The target is the THUMP domain of ribosomal RNA large subunit methyltransferase K/L from Aeromonas salmonicida.

Target sequence: IGYKACLWSRFASRIVLVLSEFQMNDDLDLYLGAHTIPWEEHFSGTSTIAVDFTGTNPAIRNTQYGALKIKDAIVDRFTKRGHVRPDVDKKAPDIRIMAHLGKGKANITLDL

Starting nanobody (VHH), numbered sequentially along the chain: QVQLVESGGGLVQPGGSLRLSCAASGFTDSRDFLTWVRQAPGKGPEWIAVITSSGNTFRTDSTKGRFTISRDNAKNTLYLQMTSLKPEDTALYYCAKDRYIKYGYEEQYRGPGTQVTVSS

In silico complex, binder last:
């Protein structure tokens, strides 16, 4: 079990996995970019998840809305592939997904 | 009225290239997008790449950047440029018009598909 990527995280005691970075303008773009990530290769649908979202743009003016779109993309990918879908646990998730929106790009990482 | 018709499939040797075409109507809703999907024997459908009405593109990581979606709006034609083809790319390839909805997307229309076979 190895890491696919390790950002400049050697300045922190935490290891994160960068899953995707993509250009985007609106919530459809955010959904599609997140939906292309092979989530099922990173964790099981029996895991609980939480999405932390930071940043806004004219089309995504609410970070809770941004987090919802990423959660929808994850869940939809599991269900369309016939897997059990992950449930949300905001307090103590098995898997934490972090997303940042800035400068016309979304950056999505997995907190290991 | 929406009609989707694919062409450009065929038999090709490993390492080869193909460009698939899909005659497709323009978008009627900003929430619509065009998709290339493939289905190999015994496998479920696999989403390859999409292009939105604004021209943004997204593609599956599984093809390792070898496939590129594009659209010629003047010709109402969607393309999939395939390079460095491998036997595992053998599948029926079809285009679809999907609509973004509250909790995902729904396929509105799909074409009959074009067969791509990668073999010596």
């Amino acid at each position: 079990i190895g890491y696919k990527a390790c950002l400049w995280s050697r300045f922190a005691s935490r290891i994160v996995l960068v899953l995707s970075e993509f250009q985007m303008n609106d919530d459809l773009d955010l959904y599609l970019g997140a939906h292309t990530i092979p989530w099922e290769e990173h964790f099981s649908g029996t895991s609980t998840i939480a999405v932390d979202f930071t940043g806004t743009n004219p089309a995504i003016r609410n970070t809770q809305y941004g987090a919802l779109k990423i959660k929808d993309a994850i869940v939809d990918r599991f269900t369309k592939r016939g897997h059990v879908r992950p449930d949300v646990d905001k307090k103590a998730p098995d898997i934490r997904i972090m997303a940042h929106l800035g400068k016309g790009k979304a950056n999505i990482t997995l907190d290991l | 009225q929406v009609q989707l018709v694919e062409s450009g499939g065929g038999l090709v040797q490993p390492g080869g290239s193909l460009r698939l075409s899909c005659a497709a109507s323009g978008f009627t809703d900003s929430r619509d997008f065009l998709t290339w999907v493939r289905q190999a024997p015994g496998k479920g459908p696999e989403w390859i790449a999409v292009i939105t009405s604004s021209g943004n593109t997204f593609r599956t990581d599984s093809t390792k950047g070898r496939f590129t979606i594009s659209r010629d709006n003047a010709k109402n034609t969607l393309y999939l440029q395939m390079t460095s083809l491998k036997p595992e790319d053998t599948a029926l390839y079809y285009c679809a018009k999907d609509r973004y909805i509250k909790y995902g997307y729904e396929e509105q229309y799909r074409g009959p598909g074009t067969q791509v076979t990668v073999s010596s």

All structures here are predictions, and every effect on binding is computed from them rather than measured.

## Step 1: position 56

The mutation p.Asn56Gln leaves predicted affinity about where it was. In the binder's CDR2, Asn56 hydrogen-bonds to target Asn25 and Asp29, whereas glutamine, a methylene longer, reaches the backbone of target Gln23. Elsewhere, binder Glu46 gains a salt bridge to target Arg81, and binder Tyr100 loses its hydrogen bond to target Lys69. The trade appears even, and the starting design stays.

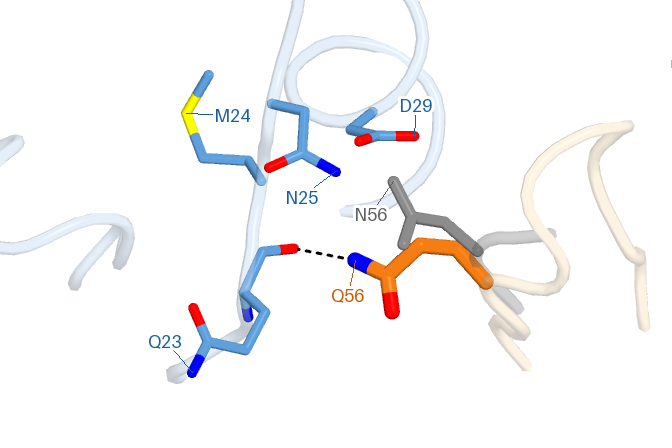
The p.Asn56Gln site, with the old side chain in gray, the new one in orange, and target Gln23, Met24, Asn25 and Asp29 in blue. Here and below, any dashes link polar atoms that lie close in one sampled model; the text counts only contacts that most of the models share.

## Step 2: positions 32 and 56

With p.Asp32Ser + p.Asn56Gln, the design ranks level with the start. Binder position 32, in CDR1, makes no lasting contact as either residue. Binder Gln56 again exchanges target Asn25 and Asp29 for the Gln23 backbone, while the framework picks up target Thr36 and Arg81. Neither mutation is kept.

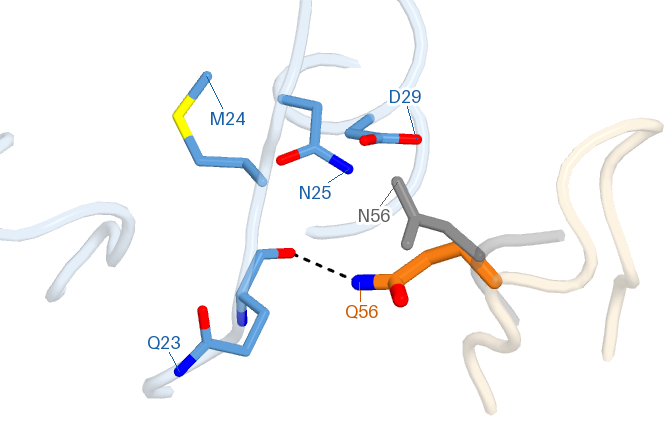
The p.Asn56Gln mutation beside target Gln23, Met24, Asn25 and Asp29.

## Step 3: positions 59 and 105

The pair p.Arg59Tyr + p.Tyr105Asp is expected to hurt, and is dropped. Binder position 59 only grazes target Thr36 before and after. In CDR3, Tyr105 lies against target Tyr31, His35 and Lys80, but aspartate finds no steady partner. The binder shifts, and its Arg31 and Phe33 lose their contacts. Removal of the aromatic ring is the likelier cause, though the mutations are not separated.

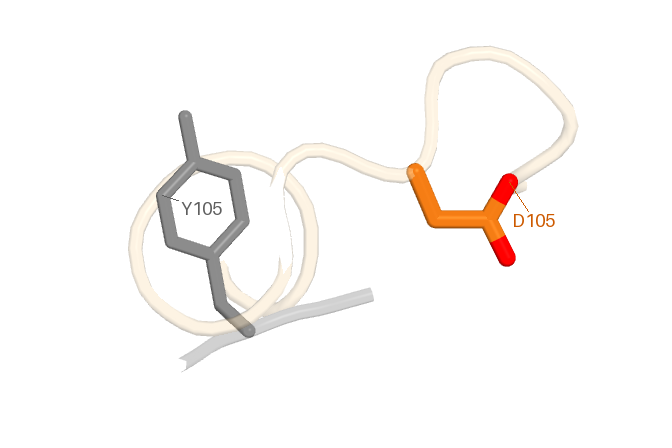
The p.Tyr105Asp site, with the earlier binder superposed on the new pose and no target residue drawn.

## Step 4: positions 52 and 102

With p.Thr52Arg + p.Lys102Glu, predicted affinity rises slightly, making this the best design so far. In CDR2, Thr52 touches only target Leu28. Arginine lies across target Leu28 and Leu32 and forms salt bridges with Asp26 and Asp29, its aliphatic stem and charged tip suiting a hydrophobic patch with an acidic rim. Binder position 102 bonds to target Lys69 through its backbone with either side chain. Arginine therefore seems the main contributor, but it is not tested alone.

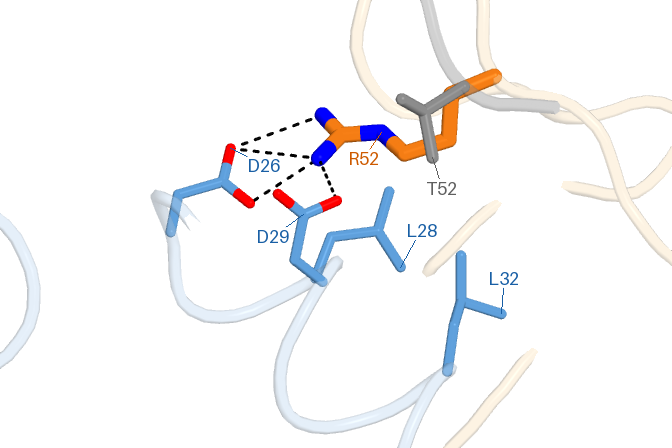
The p.Thr52Arg mutation among target Asp26, Leu28, Asp29 and Leu32.

## Step 5: positions 52 and 56

The combination p.Arg52Trp + p.Asn56Arg comes out far behind in the prediction and is discarded. No reliable pose emerges, so there are no new contacts to interpret. Tryptophan cannot reproduce the salt bridges to target Asp26 and Asp29, and bulky residues at both positions may crowd CDR2.

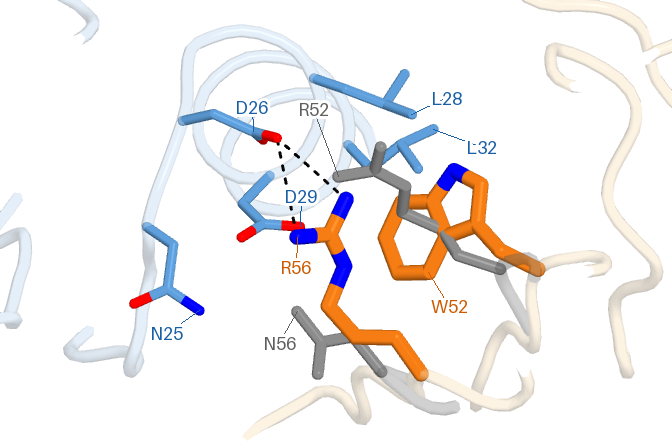
The p.Arg52Trp + p.Asn56Arg pair with target Asn25, Asp26, Leu28, Asp29 and Leu32.

## Step 6: position 103

On its own, p.Tyr103His ranks slightly higher and is carried forward. This CDR3 tyrosine only brushes target Asp72. Histidine settles against target Leu68 and Asp72 and hydrogen-bonds to the latter. The smaller ring probably places a donor where the acidic side chain can use it.

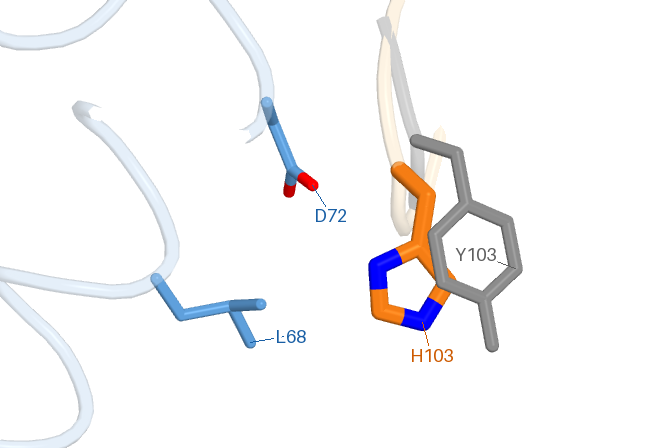
The p.Tyr103His mutation next to target Leu68 and Asp72.

## Step 7: positions 50 and 103

The variant p.Val50Tyr + p.His103Lys outperforms the best design so far in silico and replaces it. In CDR2, Val50 reaches only target Leu32. Tyrosine keeps that contact, extends along the target helix to His35 and Thr36, and hydrogen-bonds to His35. Binder Trp47 leaves target Thr36 and gains Arg77, Lys80 and Arg81. Binder Lys103 still touches target Asp72 but lacks histidine's other contacts, so the tyrosine looks the more plausible source of the gain.

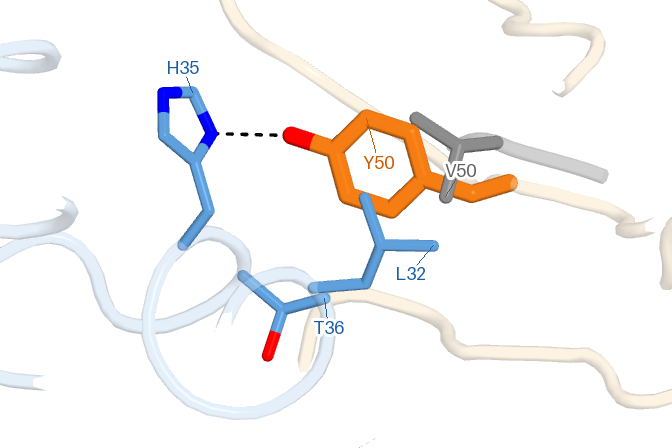
The p.Val50Tyr mutation with target Leu32, His35 and Thr36.

## Step 8: positions 52 and 105

After p.Arg52Lys + p.Tyr105Asp, predicted affinity falls sharply, and neither is kept. Binder Lys52 preserves the salt bridges to target Asp26 and Asp29, along with the leucine contacts. Binder Asp105 pairs with target Lys80 and hydrogen-bonds to Tyr31, but it loses target His35 and sits near the negative charge of Asp76. Repulsion and lost ring packing may outweigh the new polar bonds, although a cost from the lysine cannot be excluded.

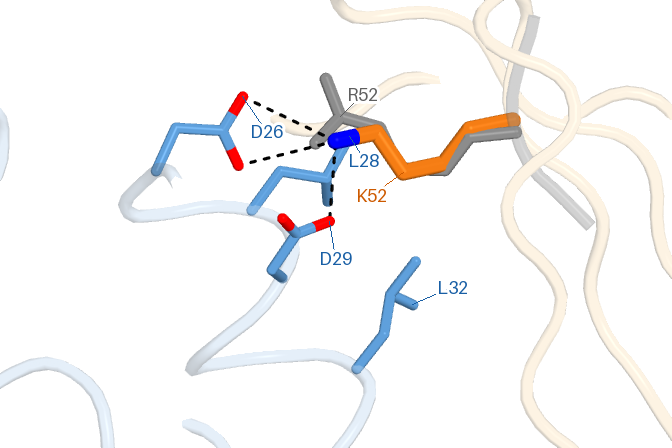
The p.Arg52Lys mutation among target Asp26, Leu28, Asp29 and Leu32.

## Step 9: position 105

The single mutation p.Tyr105Trp ranks lower, so tyrosine stays. Tryptophan covers the same target residues, Tyr31, His35 and Lys80, and retains the backbone hydrogen bond to Lys80. The local contacts thus do not explain the result. The larger ring may nudge the framework, since binder Pro45 stops resting on target Arg81 and binder Thr60 loses its bond to target Thr36.

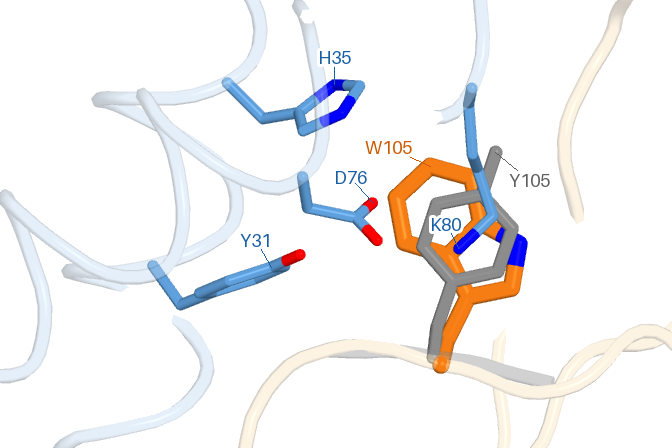
The p.Tyr105Trp mutation beside target Tyr31, His35, Asp76 and Lys80.

## Step 10: position 58

Introducing p.Phe58Ile is expected to hurt, and it is not retained. The CDR2 phenylalanine spreads over target Phe22, Asp29, Leu32 and Gly33, where the glycine leaves room for a flat ring to approach the helix. Isoleucine holds only target Leu32. Binder Arg31, Phe33 and Tyr50 also lose contacts, suggesting that the ring helps seat the surrounding interface.

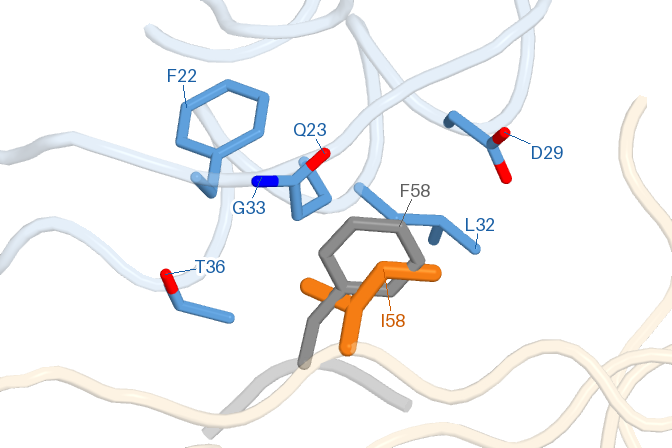
The p.Phe58Ile mutation facing target Phe22, Asp29, Leu32 and Gly33.

## Step 11: position 33

The p.Phe33Leu variant underperforms by a wide margin in silico and is set aside. In CDR1, Phe33 spans target Leu28 and Leu32, a helical turn apart, while leucine reaches only Leu32. Binder Pro45 also lets go of target Arg81, and binder Trp47 of target His35. Hydrophobicity alone seems insufficient here, and the ring's reach and shape probably matter.

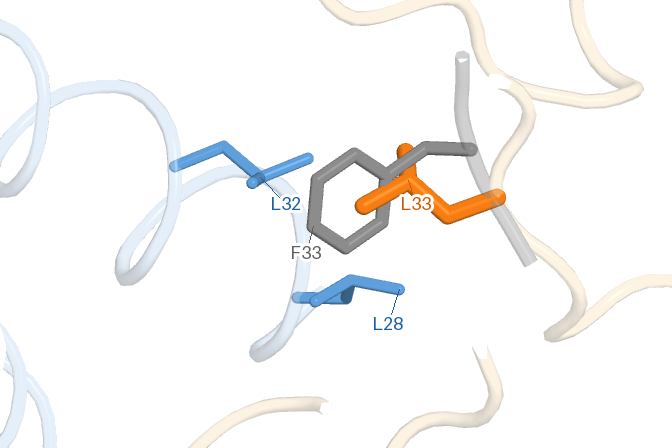
The p.Phe33Leu mutation with target Leu28 and Leu32.

## Step 12: position 105

With p.Tyr105Leu, the design comes out behind in the prediction, and tyrosine remains. Leucine still meets target Tyr31 and His35 and keeps the backbone bond to target Lys80, but no longer lies against that lysine. Since tryptophan also ranks lower, the site seems to favor tyrosine's particular size and shape over hydrophobic bulk in general.

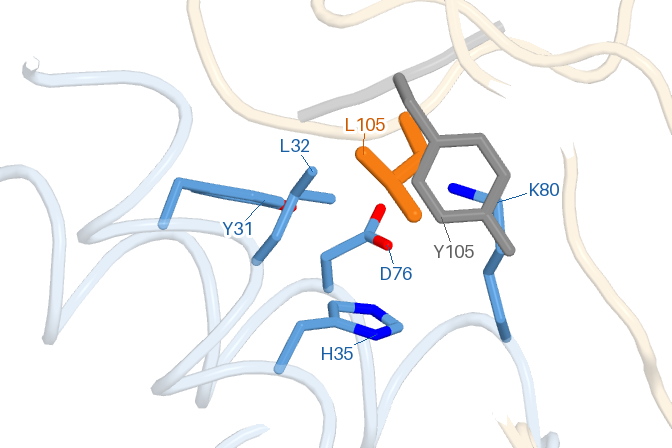
The p.Tyr105Leu mutation near target Tyr31, Leu32, His35, Asp76 and Lys80.

## Step 13: position 103

Restoring the starting residue with p.Lys103Tyr makes no appreciable difference to the ranking, so lysine stays. Its contact with target Asp72 gives way to a glancing approach to target Lys69 and Asp72. Target Asp27 meanwhile swaps a salt bridge with binder Arg31 for a hydrogen bond with binder Tyr100. A positive charge at binder position 103 appears dispensable.

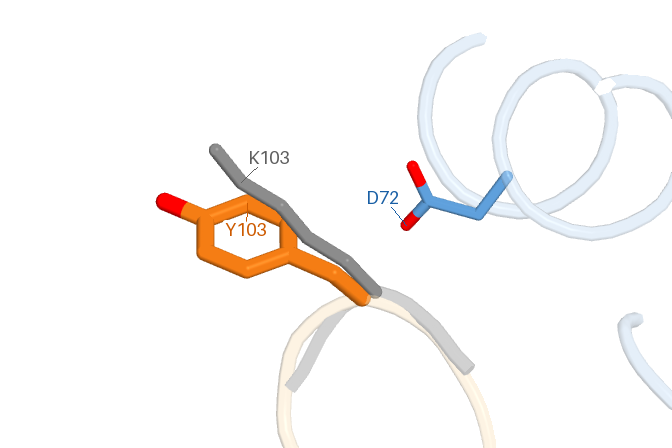
The p.Lys103Tyr mutation next to target Asp72.

## Step 14: positions 50 and 52

For p.Tyr50Ser + p.Arg52Phe, predicted affinity falls steeply, and the pair is rejected. The binder cannot be placed with confidence, so any explanation rests on the old contacts. Serine is too short to span target Leu32, His35 and Thr36, and phenylalanine offers no charge to target Asp26 and Asp29. Either loss, or both, could be responsible.

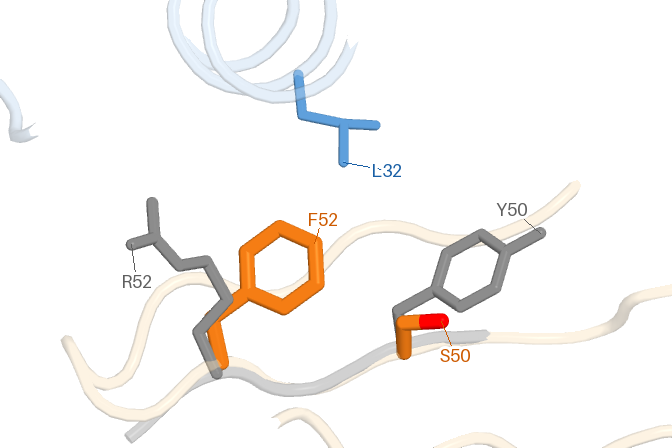
The p.Tyr50Ser + p.Arg52Phe pair near target Leu32, with the earlier binder superposed on the new pose.

## Step 15: positions 58 and 100

Together, p.Phe58Ile + p.Tyr100Phe roughly tie with the best design so far in the prediction and are not adopted. Binder Ile58 touches target Asp29 and Leu32 but misses Phe22 and Gly33. In CDR3, Phe100 gives up tyrosine's hydrogen bond to target Lys69, keeps target Leu28 and Tyr31, and adds Leu32. Because p.Phe58Ile alone ranks lower in this same background, binder Phe100 seems to compensate. Whether it would help by itself is untested.

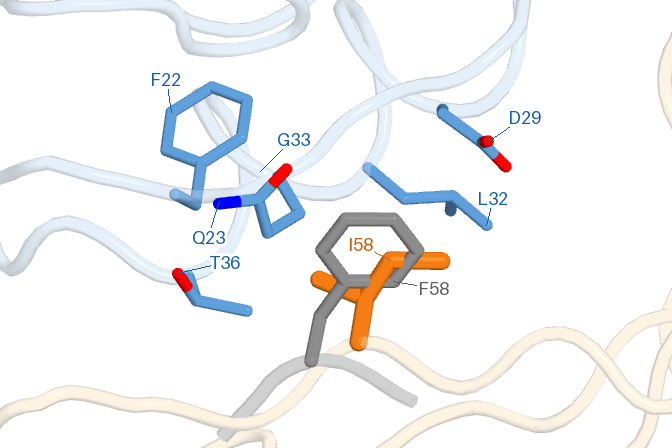
The p.Phe58Ile mutation with target Phe22, Asp29, Leu32 and Gly33.

## Step 16: positions 52 and 105

The design carrying p.Arg52Tyr + p.Tyr105Asp ranks far lower and is dropped. Its pose is too uncertain to read. It removes both the positive charge facing target Asp26 and Asp29 and the ring covering target Tyr31, His35 and Lys80, plausibly loosening separate parts of the interface at once.

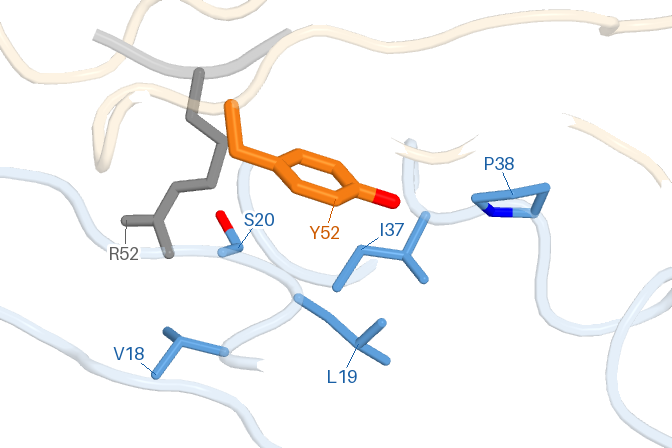
The p.Arg52Tyr site, with the earlier binder superposed on the new pose, near target Val18, Leu19, Ser20, Ile37 and Pro38.

## Step 17: positions 52 and 100

Combining p.Arg52His + p.Tyr100Ile is expected to hurt badly, and neither is carried forward. Binder His52 stays on target Leu28 and Leu32, but offers only a hydrogen bond to Asp29 in place of the salt bridges. Binder Ile100 loses the bond to target Lys69 and touches the same residues as Phe100 in step 15. That points toward the shorter, largely neutral histidine, although losing the ring at position 100 may also cost.

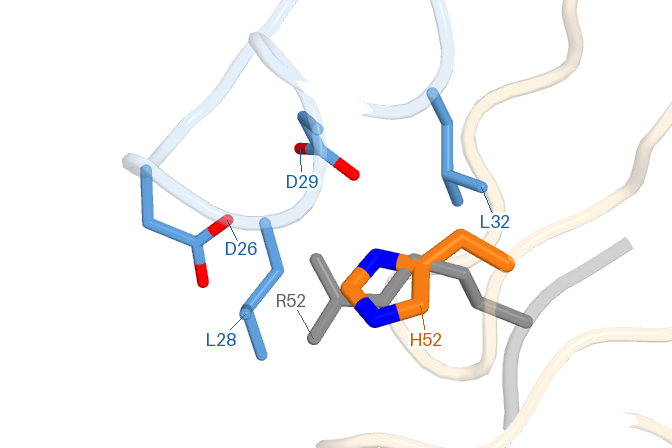
The p.Arg52His mutation among target Asp26, Leu28, Asp29 and Leu32.

## Step 18: position 50

The reversion p.Tyr50Val underperforms in silico, so tyrosine is retained. Valine keeps target Leu32 but cannot reach His35 or Thr36. In the binder's framework, Pro45 loses target Arg81 and Trp47 loses target Arg77. This isolates position 50 and supports the reading that tyrosine drives the predicted gain in step 7.

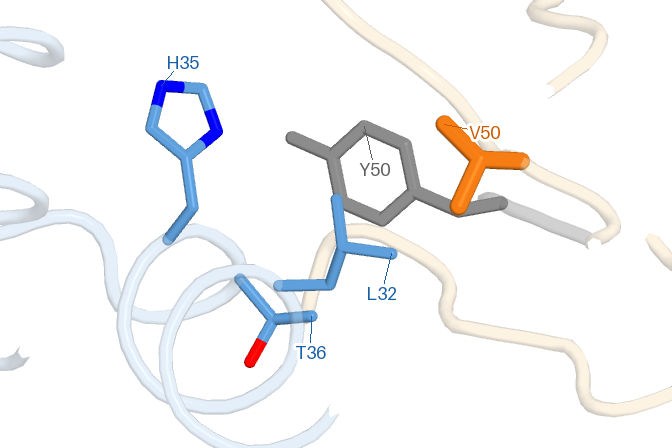
The p.Tyr50Val mutation with target Leu32, His35 and Thr36.

## The resulting design

The best design overall is that of step 7, which differs from the start by p.Val50Tyr + p.Thr52Arg + p.Lys102Glu + p.Tyr103Lys. It ranks far higher than the starting nanobody, and its interface is predicted with confidence.

Final sequence: QVQLVESGGGLVQPGGSLRLSCAASGFTDSRDFLTWVRQAPGKGPEWIAYIRSSGNTFRTDSTKGRFTISRDNAKNTLYLQMTSLKPEDTALYYCAKDRYIEKGYEEQYRGPGTQVTVSS

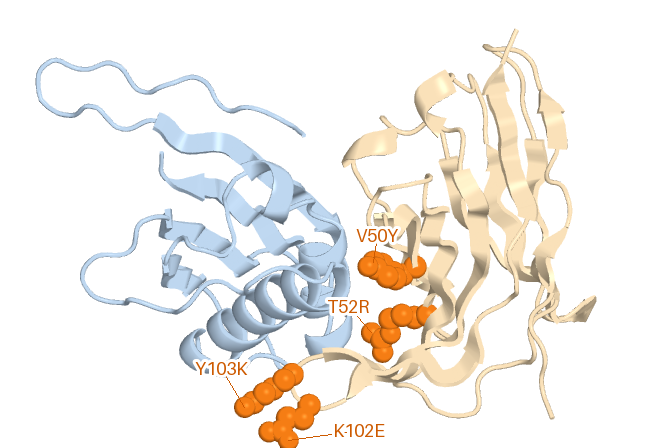
The whole complex, with the target in pale blue, the binder in pale orange and the side chains that differ from the start as orange spheres.

## What the target wants

The predictions favor aromatic cover over the target helix bearing Leu28, Tyr31, Leu32 and His35. On the binder, that means phenylalanine at positions 33 and 58 and tyrosine at 50 and 105. At binder position 52 they favor arginine, which can cross the leucines and reach target Asp26 and Asp29. Every replacement for that arginine ranks far lower, though always alongside another mutation.

Around this core, binder Arg31 pairs with target Asp27, binder Tyr100 rests on target Leu28 and Tyr31, and the framework's Pro45 and Trp47 meet the target helix bearing Arg81. Binder positions 32, 56 and 103 tolerate some change, and phenylalanine may serve at 100.

The predictions argue against replacing the core rings with smaller aliphatic side chains or removing the positive charge at binder position 52. They also disfavor enlarging binder Tyr105 to tryptophan and, on the evidence of paired mutations, placing an aspartate there, close to target Asp76.